# A minibinder against an antibiotic biosynthesis monooxygenase

The target is an antibiotic biosynthesis monooxygenase from Pseudomonadota, or possibly one domain of it.

Target sequence: MPGNTSKSQRIYRVDRFAVPISVRAEFLDRVRQTHEVLRTQPGFLQDMLLEQAAGNEHHIVTIVEWEDAAALAPAKVNVQAMQRKMNFDPQEFLAQNGIKAEIGNYLSI

The site combines a helical stretch from Pro90 to Gln96, the loop residue Asp89 just before it, a strand from Ala101 to Asn105, and the helical Lys76. The binder has 81 residues and faces this surface with its helices 2 and 3.

Starting binder: QNSEERTVSIKELFRLAKKAAKEKGLSVSDSTILKNVKLFAKYGYQFNQGGKDAIPNELTFDSDEEIRKFIRKALRQAKRQ

Predicted starting complex, target first:
Amino acid sequence: MPGNTSKSQRIYRVDRFAVPISVRAEFLDRVRQTHEVLRTQPGFLQDMLLEQAAGNEHHIVTIVEWEDAAALAPAKVNVQAMQRKMNFDPQEFLAQNGIKAEIGNYLSI
Amino acid sequence: QNSEERTVSIKELFRLAKKAAKEKGLSVSDSTILKNVKLFAKYGYQFNQGGKDAIPNELTFDSDEEIRKFIRKALRQAKRQ
Repeated sequence: MPGNTSKSQRIYRVDRFAVPISVRAEFLDRVRQTHEVLRTQPGFLQDMLLEQAAGNEHHIVTIVEWEDAAALAPAKVNVQAMQRKMNFDPQEFLAQNGIKAEIGNYLSI
Repeated sequence: QNSEERTVSIKELFRLAKKAAKEKGLSVSDSTILKNVKLFAKYGYQFNQGGKDAIPNELTFDSDEEIRKFIRKALRQAKRQ
């Protein structure tokens, strides 16, 4: 437990993407690579990858459940380290491929 | 405050990007440059902070080199427009 004596609040990282079908396979490969790192991180609880097929642009939602907010910063560092080793910039990848994204952290209610 | 961190406004990032584009002789409009500075500012903030839908007024970078990388990235995308 963190040094907090009260129950820590679960954090859900929810990413919503509108992905052109022409880049869907590469996008999913990149998401899977990231989630492989996340699954090894302290505080990781579970993940889900969801898809709504919608013509030429699929909507993909990724959800990662974390024990609490303290888990987020170390996980980010390790994902960024993996991305640097692979010479991959996720922000540029989204922009270059016309992938729209909405990214946020949510508390459980 | 950390001696290595730099907090930079969107206005200043735009100014730096315009300056760099002019120095490189790039044929990109100011509006296209600003569009891409705002895009990467939004993603930079969202990826690092989570839970924000708005473009921040300022970004914090770990170094001047990270600012230069941001500017180059924004200009690379602007050139594709």

All structures and outcomes here are a model's predictions, plausible but never checked by measurement. Each design is built on, and compared with, the best one so far, called the reference. Swaps always refer to the binder.

## Helix 2 and the following loop

The first design combines p.Tyr43Asn, p.Gly44Leu and p.Phe47Leu on helix 2. Tyr43 lies against the target's Gln91 and Leu94, Gly44 grazes Gln91, and Phe47 rests on Pro90, Gln91, Leu94 and Ile103. The predicted effect is negative, and the model cannot place the binder reliably. Removing both rings probably costs nonpolar packing, though no single swap can be blamed.

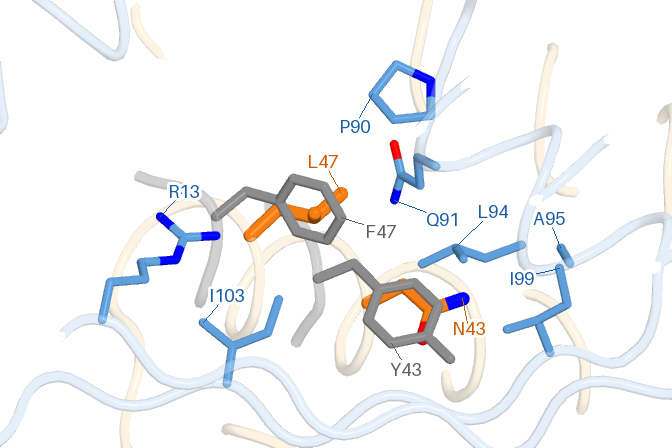
The p.Phe47Leu and p.Tyr43Asn swaps near target Pro90, Gln91, Leu94 and Ile103, with old side chains gray, new ones orange and target residues blue. These views use one predicted model apiece and draw its polar contacts as dashes; the discussion ignores those that don't recur across predictions.

Next come p.Lys35Glu on helix 2 and p.Lys52Asp in the loop. Lys35 has no consistent partner, and Lys52 only brushes the target's Ile103. This design is much less likely to bind, by the model, and its placement is uncertain. Lost contacts hardly explain that, but two charge reversals may be unwelcome near the target's acidic Asp89, Glu92 and Glu102.

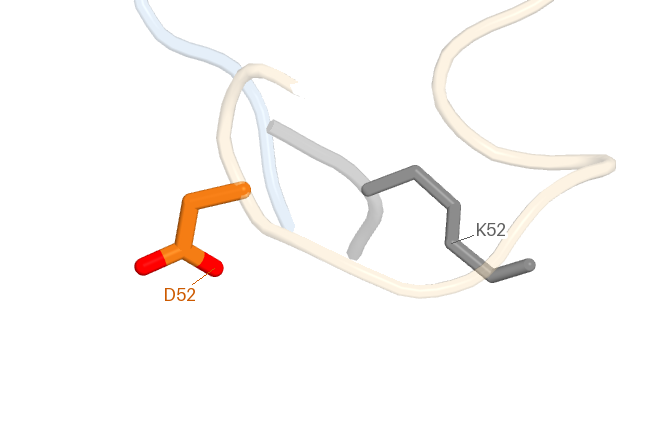
The p.Lys52Asp swap, overlaid on the reference pose, with no target residue near enough to draw.

Another pair is p.Gly44Trp and p.Asp53Asn. Gly44 sits at the fringe of the target's Gln91, while Asp53, in the loop, makes no lasting contact. The modelled interaction gets stronger, and this becomes the reference. Trp44 still only grazes Gln91, but Asn53 packs against and hydrogen-bonds to the target's Glu102. The binder's Gln46 also gains a hydrogen bond to the Ala101 backbone, and its Asn48 one to Lys76. Replacing an acid with a neutral amide plausibly removes repulsion from Glu102, although the tryptophan may contribute too.

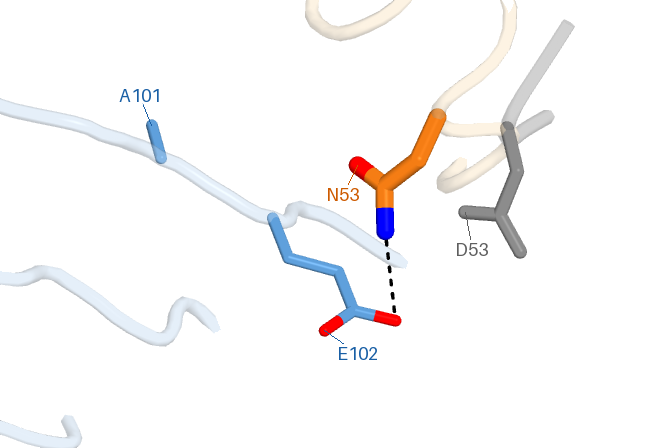
The p.Asp53Asn swap beside target Ala101 and Glu102.

With p.Phe47Tyr, a hydroxyl is added to the ring that covers the target's Pro90, Gln91, Leu94 and Ile103. The design is less likely to bind, by the model. Tyr47 keeps most of that packing and makes a hydrogen bond from its backbone to the target's Lys76, but it loses Leu94. A polar tip probably sits poorly on this largely nonpolar patch, so Phe47 stays.

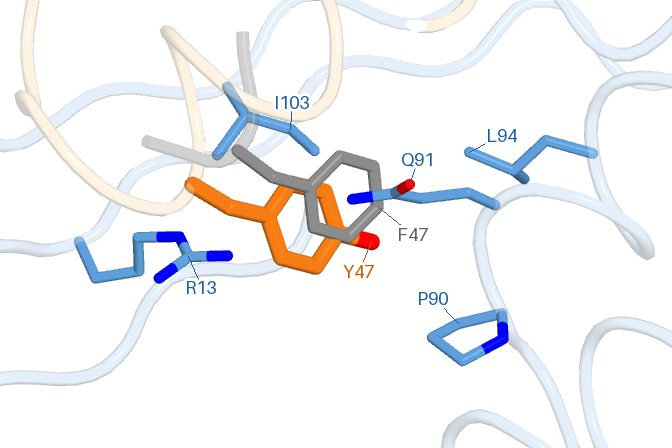
The p.Phe47Tyr swap among target Pro90, Gln91, Leu94 and Ile103.

## The face of helix 2 opposite Leu94 and Ala95

The next design carries p.Tyr43Val and p.Gln46Glu. In the reference, Tyr43 packs against the target's Gln91, Leu94 and Ala95 and hydrogen-bonds to the Ile99 backbone, while Gln46 bonds to the Ala101 backbone. The predicted effect is strongly negative, with no dependable binding position. Valine may be too short to reach its partners, and glutamate brings negative charge toward the target's Glu102. Either could be responsible.

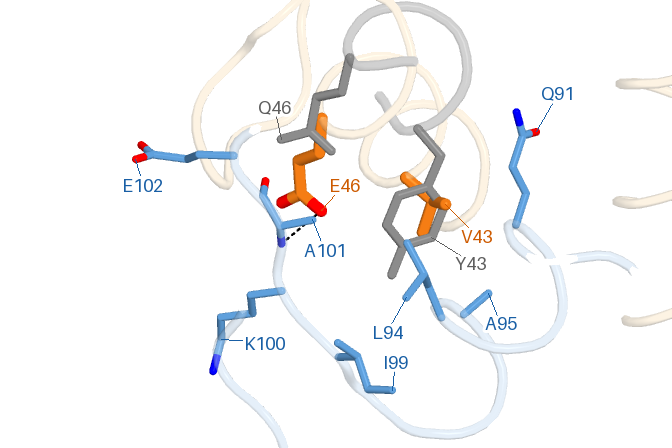
The p.Tyr43Val and p.Gln46Glu swaps facing target Gln91, Leu94, Ala95, Ala101 and Glu102.

The swaps p.Phe40Leu and p.Tyr43Ala change neighbouring turns of the helix. Phe40 lies on the target's Gln91, Glu92 and Ala95, and Tyr43 continues that cover onto Leu94. Here the modelled interaction gets much weaker, and no clear pose emerges. Shrinking both side chains likely leaves too little surface against the target helix.

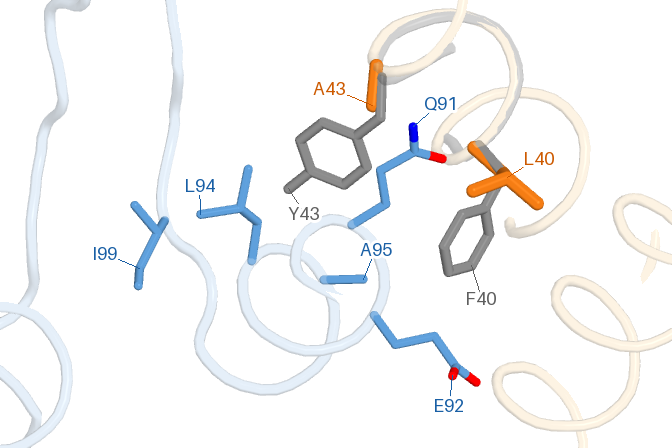
The p.Tyr43Ala and p.Phe40Leu swaps, overlaid on the reference pose, near target Gln91, Glu92, Leu94 and Ala95.

On its own, p.Phe40His changes the ring lying over the target's Gln91, Glu92 and Ala95. By the model, binding becomes far less likely, and the binder has no settled position. Histidine is flat but smaller and more polar, so aromaticity alone seems insufficient. A broad nonpolar ring probably fits better over alanine and the carbon stems of glutamine and glutamate.

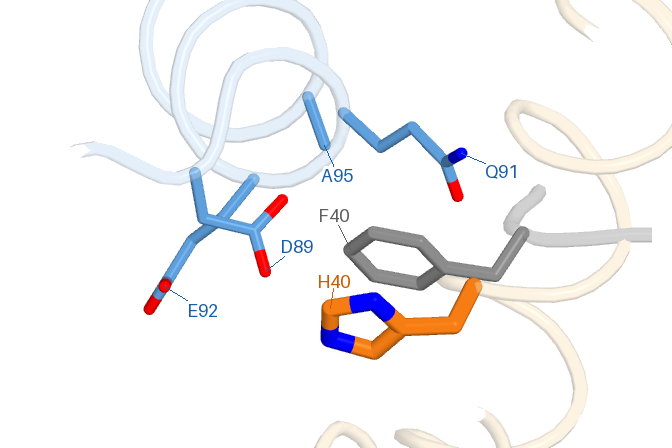
The p.Phe40His swap beside target Asp89, Gln91, Glu92 and Ala95.

One residue earlier, p.Leu39Tyr replaces a leucine that touches the target's Ala95. The predicted effect is large and negative, and the model offers no trustworthy complex. So modest a contact hardly accounts for this. The longer, rigid ring may crowd the interface or disturb the binder's own packing.

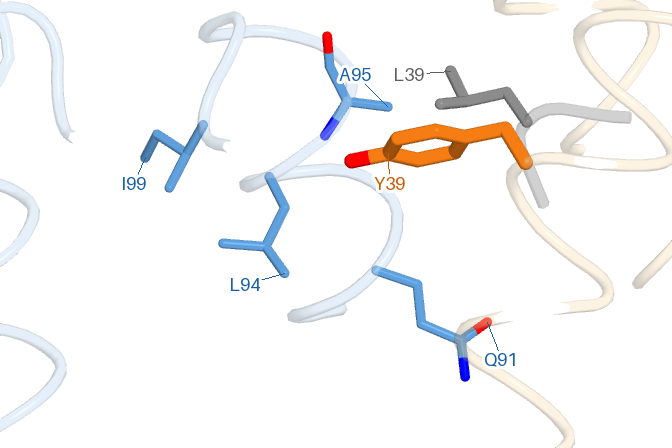
The p.Leu39Tyr swap near target Gln91, Leu94, Ala95 and Ile99.

A triple design brings together p.Leu39Val, p.Gln46Trp and, in the loop, p.Gly51Val. Leu39 meets the target's Ala95, Gln46 bonds to the Ala101 backbone, and Gly51 skims Ile103 and Gly104. The modelled interaction gets weaker. Trp46 spreads over Ala101, Glu102 and Ile103, and Val51 reaches the target's Ala73 and Lys76. However, Val39 loses its contact and Asn53 no longer packs on Glu102. The added bulk may displace the loop, so new contacts need not mean a better fit.

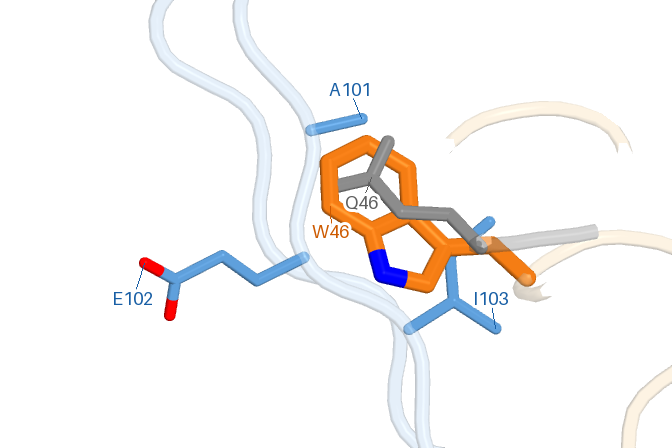
The p.Gln46Trp swap along target Ala101, Glu102 and Ile103.

## Helix 3 and its neighbours across the site

The pair p.Asn48Lys and p.Lys73Val involves both helices. Asn48 hydrogen-bonds to the target's Lys76. The binder's Lys73, on helix 3, forms a salt bridge with Asp89, hydrogen-bonds to Gln91 and leans on Glu92. This design is far less likely to bind, by the model, which finds no convincing placement. Valine cannot make the salt bridge, and Lys48 would face another lysine, so both swaps could spoil the charge match.

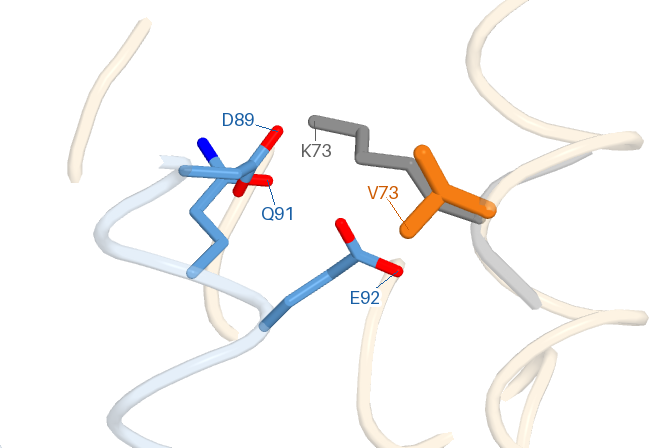
The p.Lys73Val swap, overlaid on the reference pose, near target Asp89, Gln91 and Glu92.

Next are p.Tyr43Gln and p.Arg80Phe. Tyr43 covers the target's Gln91, Leu94 and Ala95, and the binder's Arg80, on helix 3, both packs against and hydrogen-bonds to Gln96. The modelled interaction weakens sharply, leaving the pose in doubt. A polar amide now stands opposite Leu94, and a nonpolar ring opposite Gln96. Both look like mismatches, but their effects cannot be separated.

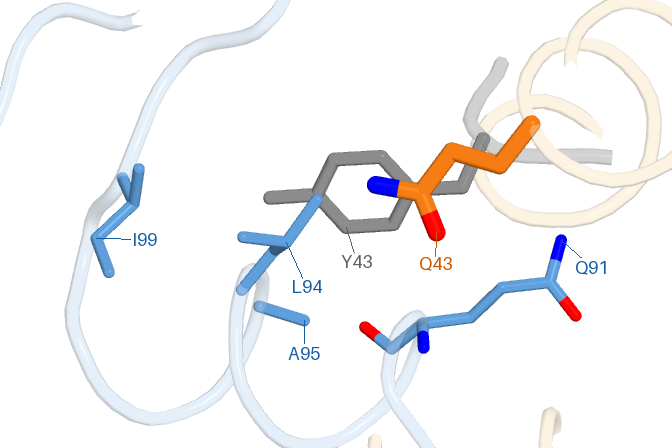
The p.Tyr43Gln swap facing target Gln91, Leu94, Ala95 and Ile99.

In another design, p.Tyr43Phe accompanies p.Lys73Gly. Besides its packing, Tyr43 bonds to the target's Ile99 backbone, while Lys73 pairs with Asp89. The predicted effect is strongly negative, and the binder cannot be positioned with confidence. Glycine removes the charge and tends to loosen a helix, making it the likelier cause. That leaves phenylalanine at position 43 without a clean test.

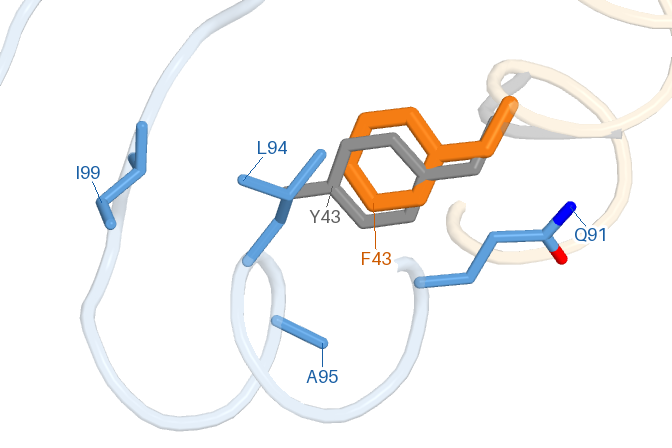
The p.Tyr43Phe swap, overlaid on the reference pose, near target Gln91, Leu94, Ala95 and Ile99.

Both p.Arg76Tyr and p.Arg80Tyr lie on helix 3. The binder's Arg76 forms a salt bridge with the target's Glu92, and Arg80 engages Gln96. By the model, this design is much less likely to bind, and it lacks a reliable pose. Tyrosines can hydrogen-bond, but they offer neither the charge nor the flexible reach that this polar edge probably favors.

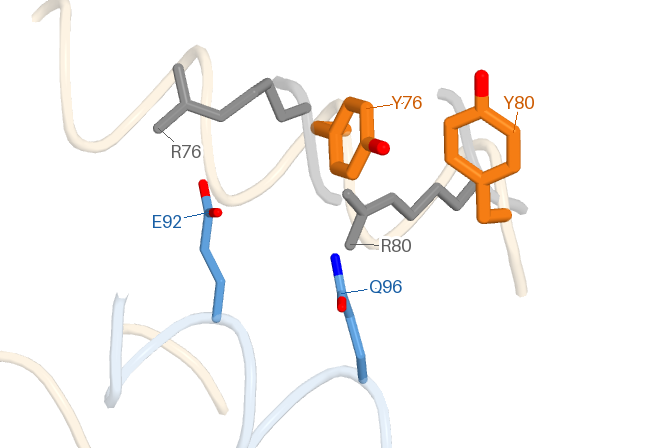
The p.Arg76Tyr and p.Arg80Tyr swaps opposite target Glu92 and Gln96.

Back on helix 2, p.Tyr43Lys alone replaces the ring over the target's Gln91, Leu94 and Ala95, along with its bond to Ile99. The modelled interaction gets far weaker, and no well-defined complex appears. Despite its long carbon chain, lysine probably pays heavily for bringing a charge onto a nonpolar patch. Positive charge does not seem to suit every part of this site.

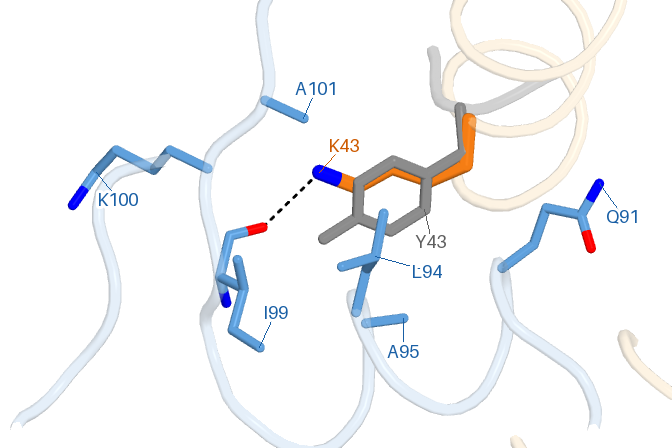
The p.Tyr43Lys swap near target Gln91, Leu94, Ala95 and Ile99.

The swaps p.Asn53Lys and p.Gln77Tyr act on separate parts of the interface. Asn53 packs against and bonds to the target's Glu102, and Gln77, on helix 3, touches Ala95. The predicted effect is markedly negative, with the binder's placement unresolved. Lysine might seem a natural partner for Glu102, but it may overshoot where asparagine fits, or tyrosine may crowd Ala95.

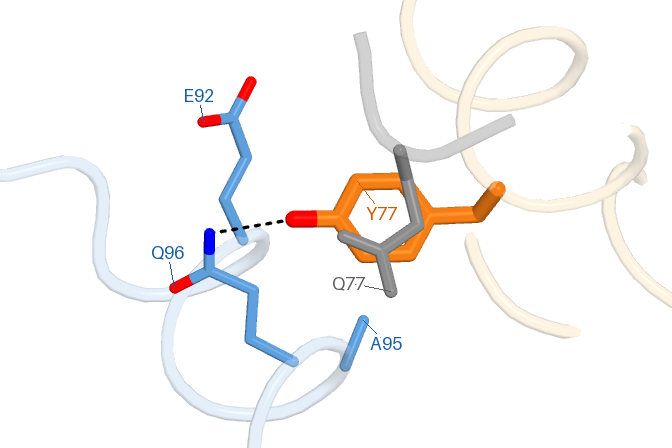
The p.Gln77Tyr swap beside target Glu92, Ala95 and Gln96.

## From the target's strand across to Asp89

Helix 2 next receives p.Lys42Arg, p.Tyr43Leu and p.Gln46Met. Lys42 has no regular partner, Tyr43 covers the target's Gln91, Leu94 and Ala95 and bonds to Ile99, and Gln46 bonds to the Ala101 backbone. This design is more likely to bind, by the model, and takes over as the reference. Leu43 keeps the packing on Gln91 and Leu94, Met46 lies along Ala101, Glu102 and Ile103, and Arg42 makes no consistent contact.

The hydrogen bonds from positions 43 and 46 are gone, as is the one from Asn48 to the target's Lys76, so none is indispensable. A continuous nonpolar surface from Leu94 to the strand plausibly compensates, though the credit belongs to the three swaps together.

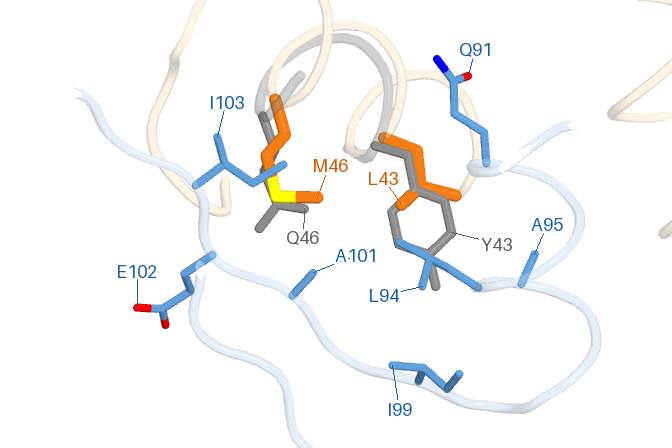
The p.Tyr43Leu and p.Gln46Met swaps against target Gln91, Leu94, Ala101, Glu102 and Ile103.

The following design has p.Phe47His, p.Asn48Gln and p.Gly51Ala. Phe47 sits on the target's Pro90, Gln91, Leu94 and Ile103, Asn48 now only brushes Lys76 and Gln91, and Gly51 grazes Ile103. The modelled interaction gets much weaker. His47 gives up that packing and instead hydrogen-bonds to the target's Gln80 and, through its backbone, to Lys76. Gln48 and Ala51 make only glancing contacts. The binder's Arg76 gains packing on Glu92, while Met46 loses it. Uncovering the nonpolar patch is the likeliest cause, consistent with the other swaps at position 47.

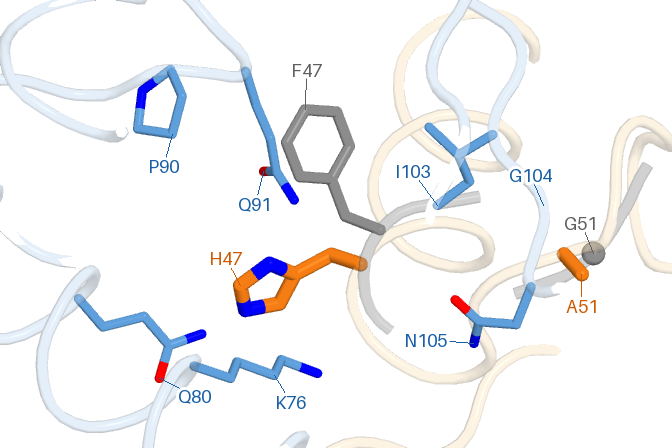
The p.Phe47His and p.Gly51Ala swaps near target Lys76, Gln80, Pro90, Gln91 and Ile103.

With p.Tyr45Ala, the change falls on a helix 2 residue that has no lasting contact with the target. The predicted effect is positive, and the swap is carried into the reference. Ala45 makes no contact either, but Asn53 gains a hydrogen bond to the target's Ile103 backbone, while Leu39 leaves Ala95. The cause is presumably indirect: alanine favors a helix, and removing the ring may let the loop settle against the strand.

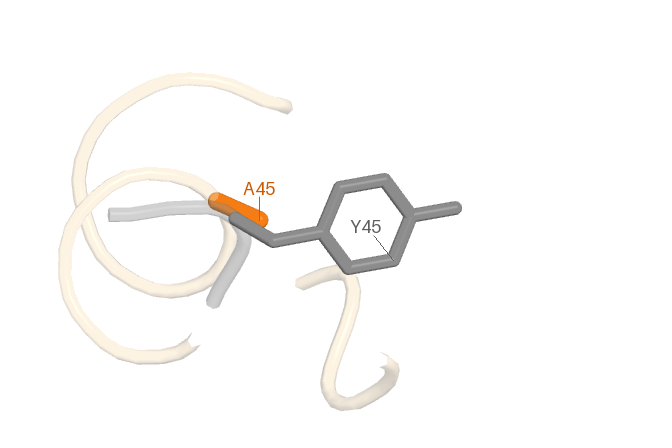
The p.Tyr45Ala swap, with no target residue close enough to draw.

On helix 3, p.Lys73His replaces the lysine that packs against the target's Asp89 and Glu92 and forms a salt bridge with Asp89. Binding becomes far less likely, by the model, and the pose is no longer dependable. Histidine is shorter and mostly uncharged at neutral pH. This lone swap supports what the valine and glycine designs suggested: the position probably needs a long, positive side chain.

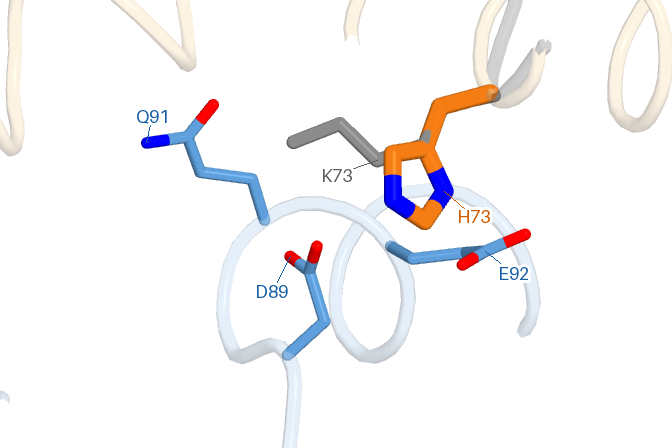
The p.Lys73His swap, overlaid on the reference pose, near target Asp89, Gln91 and Glu92.

## The whole interface

The best design carries p.Lys42Arg, p.Tyr43Leu, p.Gly44Trp, p.Tyr45Ala, p.Gln46Met and p.Asp53Asn. By the model, it is far more likely to bind than the starting design, and its interface is predicted with confidence.

Final binder: QNSEERTVSIKELFRLAKKAAKEKGLSVSDSTILKNVKLFARLWAMFNQGGKNAIPNELTFDSDEEIRKFIRKALRQAKRQ

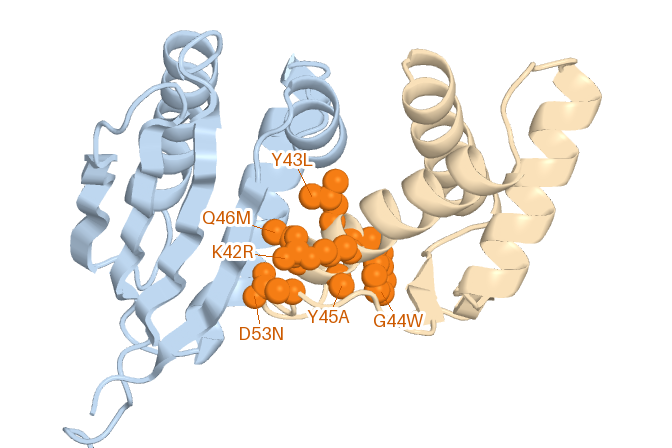
The final complex, with the target pale blue, the binder pale orange and the side chains that differ from the start as orange spheres.

The predictions favor a nonpolar centre on helix 2. Phe40 covers the target's Gln91, Glu92 and Ala95, Leu43 meets Gln91 and Leu94, and Phe47 spans Pro90, Gln91, Leu94 and Ile103. Phenylalanine is preferred at 40 and 47, while a medium-sized aliphatic side chain serves at 43.

Along the target's strand, they favor a flexible nonpolar residue such as Met46 and a small neutral amide such as Asn53, which packs on Glu102 and bonds to the Ile103 backbone. In the final model, Arg42 also bonds to the Ala101 backbone. Nearby, alanine is preferred to tyrosine at 45.

On helix 3, they favor long, charged or polar side chains: Lys73 for the target's Asp89, Arg76 for Glu92, Gln77 for Ala95 and its backbone, and Arg80 for Gln96. The evidence is most direct for Lys73.

The modelled results argue against histidine at 40 or 73, lysine at 43, and tyrosine at 39 or 47. Less directly, because those swaps come in combinations, they discourage added acidic residues, very small side chains at 43, and aromatic replacements along helix 3.